# Reviewing a nanobody against a DUF3489 protein

A tyrosine at the end of a helix, just after a lysine and an arginine, is the most distinctive residue at this site on a DUF3489 domain-containing protein from Rhodospirillales. All structures and binding effects described here are computed, not measured.

The target, possibly one domain of the protein: MAKATKKTSTNKSAARPKPAQKAGKQPTKAHPDKKSAQVLQLLRRPQGATISELSIATTWQPHSVRGFLSGTVKKRYGLKLTGEVVDGTRHYRVPA

The starting nanobody: EVQLVESGGGLVQAGGSLRLSCVASGITGGLELMAWYRQPPGNERDWVATIYGDNINYADSVKGRFTVSRDNAKNTLYLQMNSLEPEDTATYYCWDPFRNIWGQGTLVTVSS

Backbone model:
Amino acid sequence: MAKATKKTSTNKSAARPKPAQKAGKQPTKAHPDKKSAQVLQLLRRPQGATISELSIATTWQPHSVRGFLSGTVKKRYGLKLTGEVVDGTRHYRVPA
Amino acid sequence: EVQLVESGGGLVQAGGSLRLSCVASGITGGLELMAWYRQPPGNERDWVATIYGDNINYADSVKGRFTVSRDNAKNTLYLQMNSLEPEDTATYYCWDPFRNIWGQGTLVTVSS
Repeated sequence: MAKATKKTSTNKSAARPKPAQKAGKQPTKAHPDKKSAQVLQLLRRPQGATISELSIATTWQPHSVRGFLSGTVKKRYGLKLTGEVVDGTRHYRVPA
Repeated sequence: EVQLVESGGGLVQAGGSLRLSCVASGITGGLELMAWYRQPPGNERDWVATIYGDNINYADSVKGRFTVSRDNAKNTLYLQMNSLEPEDTATYYCWDPFRNIWGQGTLVTVSS
């Protein structure tokens, strides 16, 4: 939500924006929280998610995904991240 | 629909204290994971603290001065800020990461 206009109407917050296009890595006023929420939603699925699926969803490189899981999901958020190998590929999950 | 509303911001002198509240309405299923972020003027939004169940984590810059607590009966998240410094000046936001919902923010100004 974000919205605000009057074009700029009430200026209720100093940050705002955002067009929903290719999300690359250009965080303008940067709210990496959208990609964080996408990662969390995928990790909460019963089957979890692989690094490849998370990379595709976020457009992050695999090493950035791994860093996010260890630095943000586990340490900052304090979530219990588990991993299970299914057909040779590791699937990561957080419990509901 | 779920909404988060922060309050309690204002002008306070360095060394002072302030308590912010974040009230969640329209929720079903409770507040499992909640966070506080802040955006100093002209800067990006910075992580302040996260609470998940009984597990609370703080950014190094606020550890020992800020305390997060939660009242599940009121669906309210609190941020007690003590020993405030001018660099704590920012708009403070609460965030529900699982639902990806932000509050509108409450401005805290710490004067020297």

Numbering runs sequentially along each chain, without an antibody scheme. That tyrosine is the target's Tyr77, followed by a loop containing Gly78 and Leu79. Another helix presents Ala37, Leu40 and Arg44, downstream of a loop running from Ala30 to Asp33.

All mutations are in the binder. Each mutant is built on and compared with the reference, the best design so far, which is initially the starting nanobody.

## 1. Y52H/P97N/F98Y

The binder with Y52H/P97N/F98Y is predicted to underperform the reference. Originally, Tyr52 in CDR2 packs against the target's Leu79. In CDR3, Phe98 covers the target's Leu40, Arg44 and Leu79, while Pro97 grazes Ala37 and Leu40. Added polarity may suit these leucines poorly, but the mutant has no reliable pose, and the mutations cannot be judged separately.

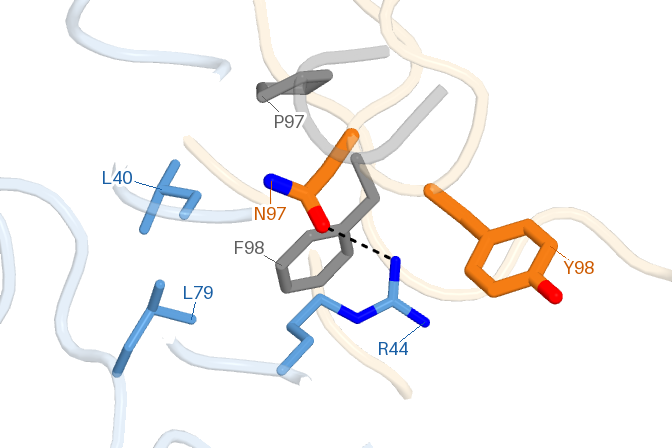
F98Y and P97N near the target's Leu40, Arg44 and Leu79, with old side chains gray, new ones orange and target residues blue. Only one of the repeated predictions is pictured each time, with dashes for its possible hydrogen bonds; only those that persist from model to model count as bonds in the text.

## 2. L33R/P97I/N100D

Set against the reference, L33R/P97I/N100D gives inferior predicted binding. Leu33 in CDR1 normally rests on the target's Tyr77 and Leu79, and Asn100 in CDR3 on its Ala37. Both nonpolar contacts now face a charge, a plausible cost that leaves the effect of Ile97 unknown. No convincing complex emerges.

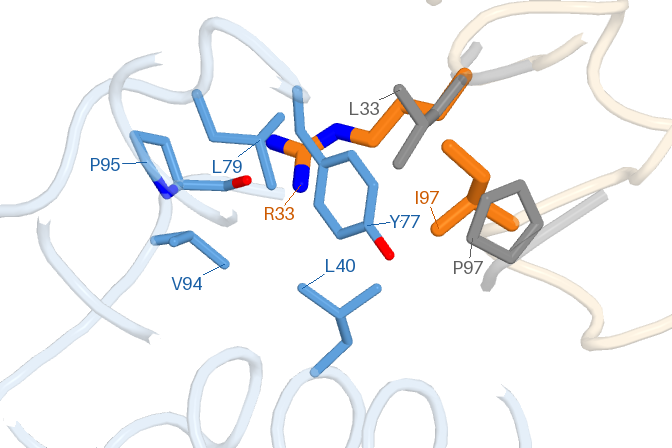
L33R and P97I overlaid on the reference pose, near the target's Leu40, Tyr77 and Leu79.

## 3. F98I

With F98I in place, the binder is expected to hold the target more loosely. Its placement becomes uncertain. Isoleucine remains hydrophobic, but may lack the breadth with which an aromatic ring covers the target's Leu40 and Arg44.

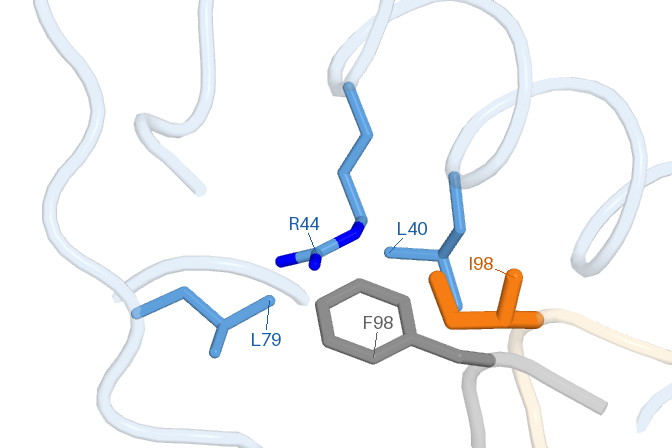
F98I beside the target's Leu40, Arg44 and Leu79.

## 4. L33E

For L33E, the predicted comparison with the reference comes out worse. The model no longer settles on a pose. A carboxylate is costly to strip of water, and the target's Tyr77 and Leu79, which leucine packs against, probably offer little in return.

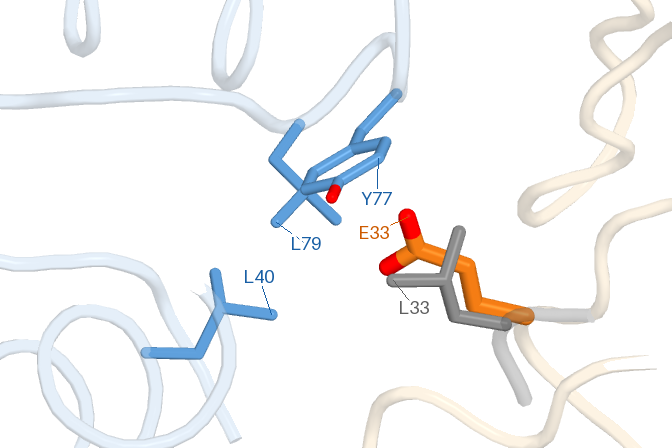
L33E overlaid on the reference pose, near the target's Leu40, Tyr77 and Leu79.

## 5. Y52V

Once Y52V is introduced, the nanobody becomes a weaker binder in the prediction. No dependable pose remains. Valine may be too short to reproduce tyrosine's contact with the target's Leu79, at least with CDR3 in its starting form.

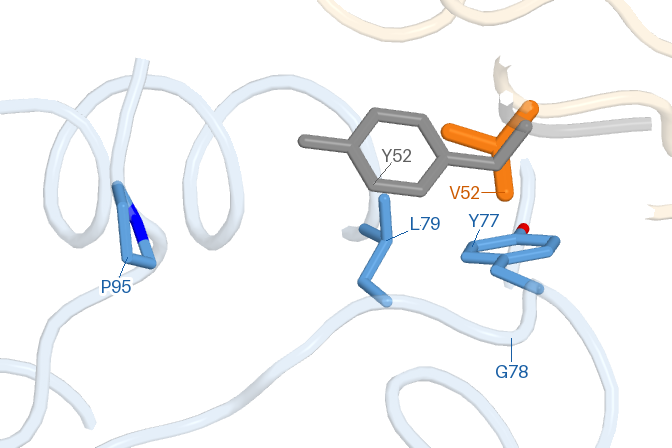
Y52V near the target's Tyr77, Gly78 and Leu79.

## 6. N57W

The binder with N57W falls short of the reference in predicted binding. Asn57 in CDR2 only brushes the target from Lys75 to Gly78. Tryptophan could be too bulky for this helix end, though the mutant's position is too uncertain to show a clash.

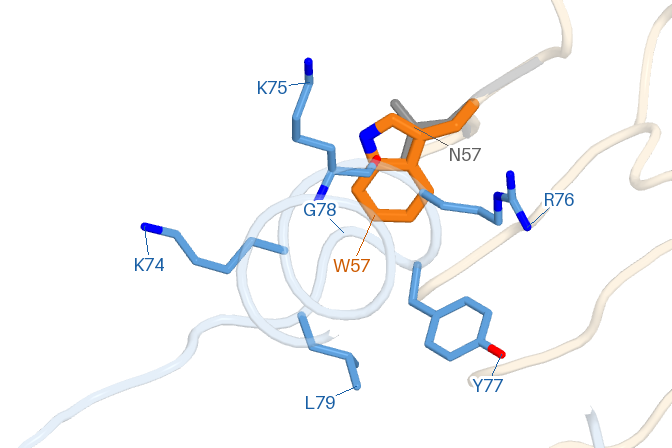
N57W overlaid on the reference pose, along the target's Lys74 to Leu79.

## 7. L33I/Y52R/N57D

Compared with the reference, L33I/Y52R/N57D is computed to bind less well. The mutations reshape one side chain that packs on the target's Leu79, charge another, and put an acid near its Lys75 and Arg76. Without a trustworthy pose or single mutants, the loss cannot be apportioned.

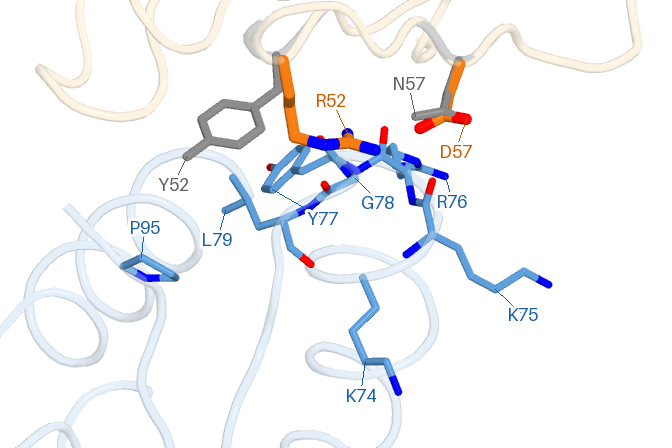
Y52R and N57D overlaid on the reference pose, along the target's Lys74 to Leu79.

## 8. N55Q/F98E/N100D

With N55Q/F98E/N100D, the modelled hold on the target loosens. Asn55 in CDR2 hydrogen-bonds to the backbone of the target's Gly78, and glutamine's extra length could disturb that. CDR3 also trades a packing ring and an amide for acids. The site is basic, yet this added negative charge yields no credible complex.

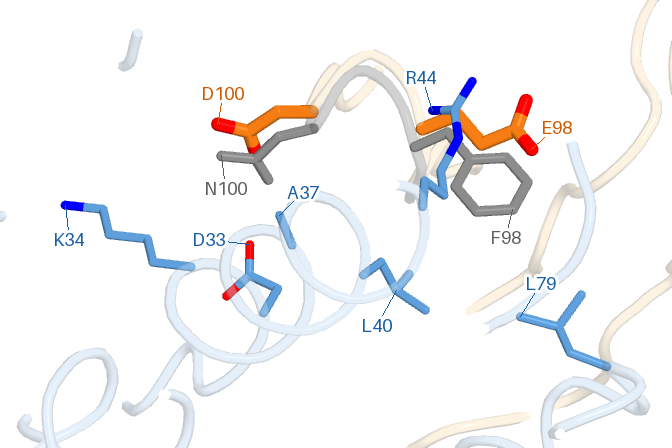
F98E and N100D overlaid on the reference pose, near the target's Ala37, Leu40 and Arg44.

## 9. Y52F

Y52F comes out behind the reference in the calculation. It removes only a hydroxyl from the ring that packs on the target's Leu79, yet the pose becomes unreliable. No hydrogen bond is seen for that hydroxyl, so the contacts leave this unexplained.

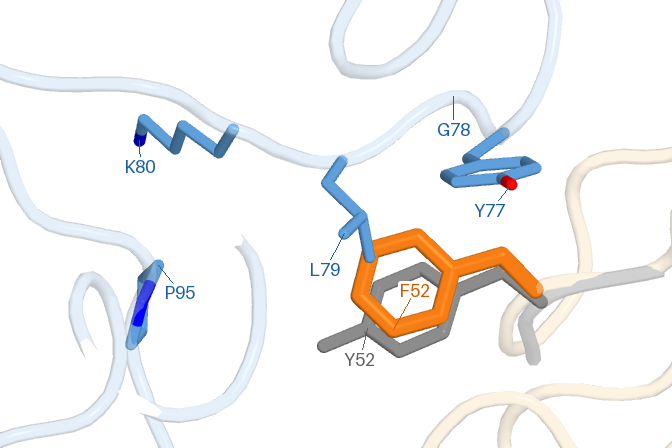
Y52F overlaid on the reference pose, near the target's Tyr77 to Lys80.

## 10. Y52S/P97I/F98Y

Introducing Y52S/P97I/F98Y makes the nanobody a tighter predicted binder, and it becomes the reference. The binder repositions. Ser52 only skims the target's Tyr77 and Leu79, but Ile97 packs on Tyr77, where proline made light contacts elsewhere. Tyr98 keeps the target's Leu40 and Arg44 while releasing Leu79, and Glu32 in CDR1 gains a salt bridge to Arg44.

P97I and F98Y have each appeared in losing combinations, so context seems to matter, and no single mutation earns the credit.

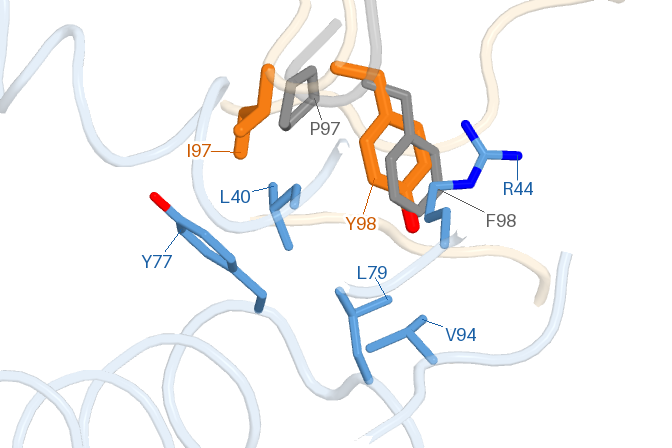
F98Y and P97I among the target's Leu40, Arg44, Tyr77 and Leu79.

## 11. N57S

The binder with N57S is predicted to underperform the reference by a wide margin. Asparagine's contact with the target's Lys75 to Gly78 looks light, yet serine leaves no well-defined pose. Since both larger and smaller replacements lose, the amide's particular reach may matter.

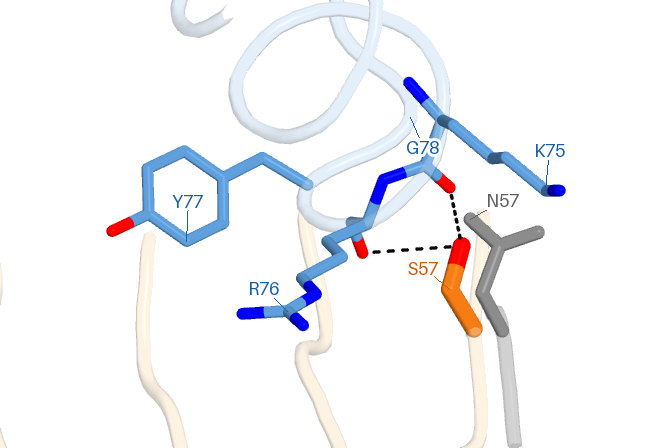
N57S beside the target's Lys75 to Gly78.

## 12. T50K

Set against the reference, T50K shows far inferior predicted binding. Thr50 in CDR2 packs on the target's Tyr77, whereas the mutant cannot be placed with confidence. Lysine probably crowds that contact and brings an unwelcome positive charge toward the target's Arg76.

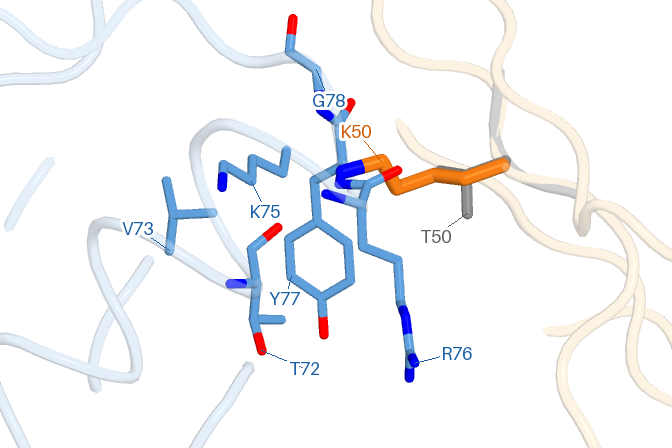
T50K overlaid on the reference pose, near the target's Lys75, Arg76 and Tyr77.

## 13. N100L

With N100L in place, the binder is expected to bind more loosely. Leucine packs on the target's Ala37 as asparagine does, but the pose moves, costing the binder's Glu32 its salt bridge to Arg44 and Tyr98 its contact with Leu40. Hydrophobicity alone appears insufficient here.

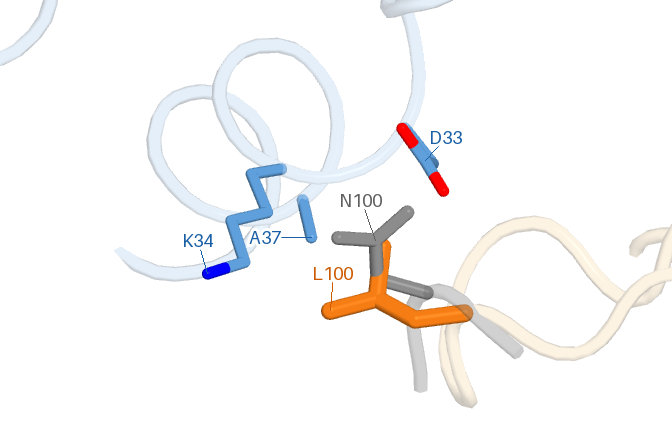
N100L near the target's Asp33, Lys34 and Ala37.

## 14. N55Y

For N55Y, the computed comparison comes out better, and the mutation is carried forward. The pose adjusts, and packing on the target's Gly78 replaces the hydrogen bond to its backbone. Glycine leaves its main chain exposed, which may give the ring a surface to rest on.

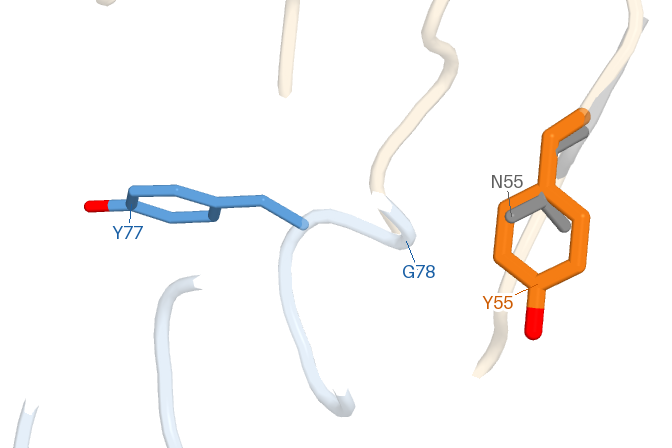
N55Y beside the target's Tyr77 and Gly78.

## 15. I97V

Once I97V is introduced, predicted binding weakens. Valine still packs on the target's Tyr77, but the binder shifts and Asn100 loses the contact it now makes with the target's Asp33. Isoleucine's extra carbon may help position the rest of CDR3.

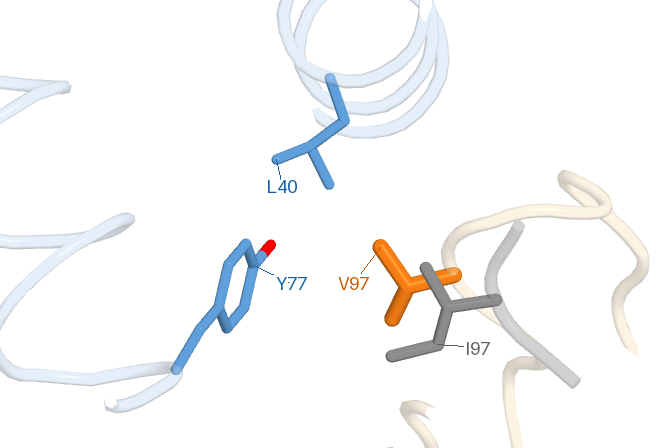
I97V near the target's Leu40 and Tyr77.

## 16. N100Y

The binder with N100Y is predicted to outbind the reference and replaces it. Asparagine packs on the target's Asp33 and Ala37. Tyrosine keeps both, adds Lys34 and hydrogen-bonds to the backbone of Pro32. As the pose shifts, the binder's framework joins in: Tyr37 and Trp102 meet the target's His31, and Glu44 meets Ala30. A broad ring with a polar tip seems to supply what leucine cannot.

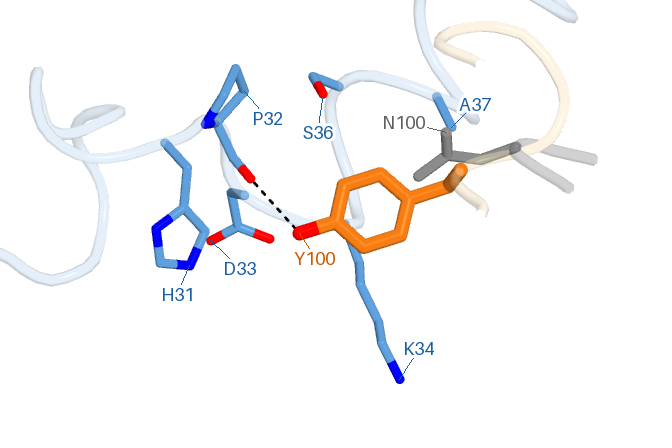
N100Y alongside the target's Pro32, Asp33, Lys34 and Ala37.

## 17. Y55T

Measured against the reference in silico, Y55T gives superior predicted binding and is kept. By this stage Tyr55 packs on the target's Tyr77 and Gly78 and hydrogen-bonds to the backbone of Lys75. Threonine merely grazes Gly78. The contacts do not explain the gain, but the ring is evidently dispensable here.

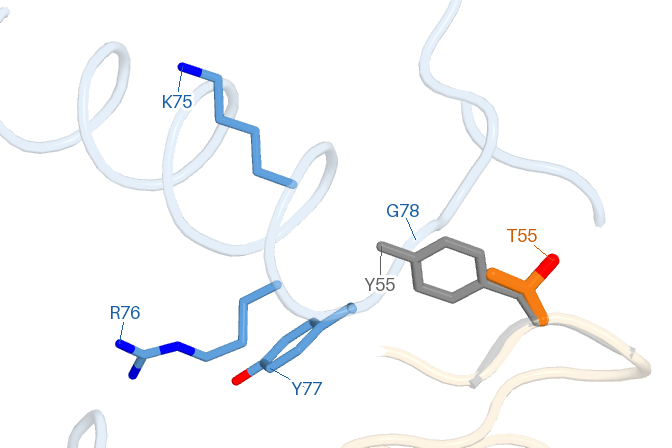
Y55T near the target's Lys75 to Gly78.

## 18. N57D

With N57D, the modelled binding becomes much looser. No reliable pose survives. In the reference, Asn57 now hydrogen-bonds to the backbone of the target's Lys75 and Arg76. Helix ends expose carbonyls that need a donor, and aspartate cannot donate as the amide does. That probably outweighs any attraction to the basic side chains.

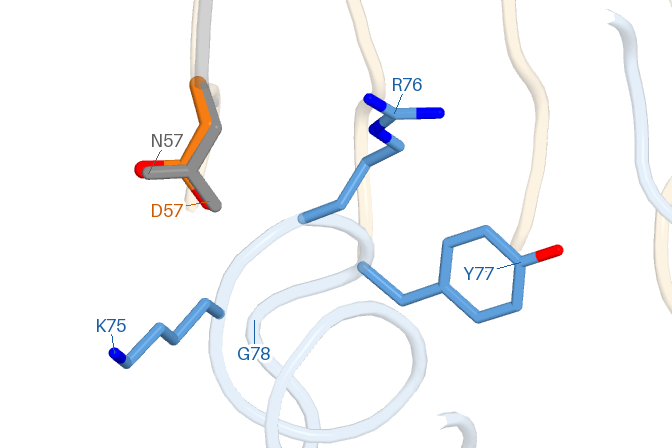
N57D overlaid on the reference pose, beside the target's Lys75 to Gly78.

## 19. G53R

G53R comes out ahead of the reference in the prediction and is retained. Gly53 in CDR2 has no consistent target contact. Arginine lands near the target's Arg44, a like-charge pairing that would not explain a gain. However, the binder's Thr55 now packs on the target's Gly78, so the benefit may come indirectly through loop shape.

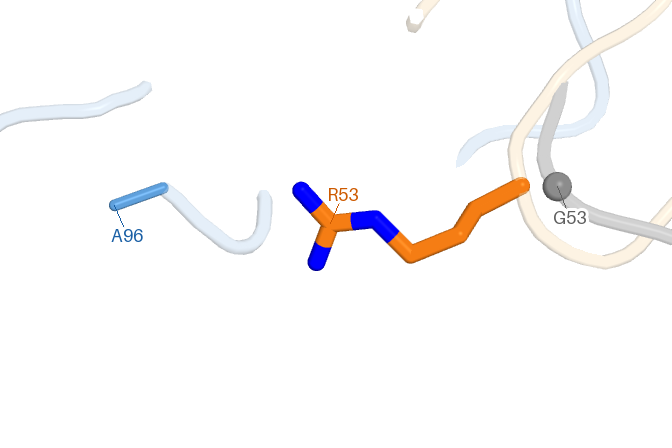
G53R with the target's Ala96.

## The resulting design

The best design carries Y52S/G53R/N55T/P97I/F98Y/N100Y. It is predicted to bind far better than the starting nanobody, with a confidently modelled interface.

Its sequence: EVQLVESGGGLVQAGGSLRLSCVASGITGGLELMAWYRQPPGNERDWVATISRDTINYADSVKGRFTVSRDNAKNTLYLQMNSLEPEDTATYYCWDIYRYIWGQGTLVTVSS

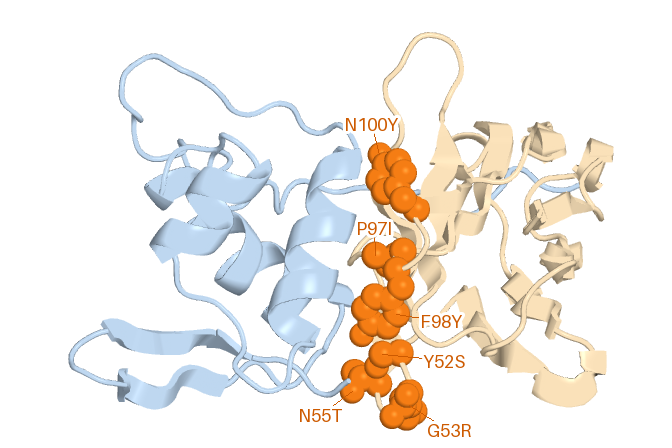
The final complex, with the target pale blue, the binder pale orange and side chains that differ from the start as orange spheres.

## What the target wants

The predictions favor compact, uncharged packing around the target's Tyr77, supplied by the binder's Leu33, Thr50 and Ile97, with Leu33 also covering Leu79. They favor asparagine at binder position 57, apparently to bond with the backbone of the target's Lys75 and Arg76.

Along the other helix, they favor aromatic side chains. The binder's Tyr98 covers Leu40 and Arg44, while Tyr100 spans Asp33, Lys34 and Ala37 and bonds to the Pro32 backbone. At the edges, the binder's Glu32 and Asp54 form salt bridges with Arg44 and Lys80. Its Trp47 packs on Arg76, Trp95 on Pro32, and Tyr37, Arg45 and Trp102 on His31, though none of these supporting positions is tested by mutation.

In CDR2, Ser52, Arg53 and Thr55 are favored in this context, for less certain reasons. The predictions argue against charge at binder position 33, lysine at 50, replacing Asn57, shortening Ile97, and aliphatic substitutes at 98 or 100. Although the site is basic, every mutant that introduces an acid is predicted to bind worse.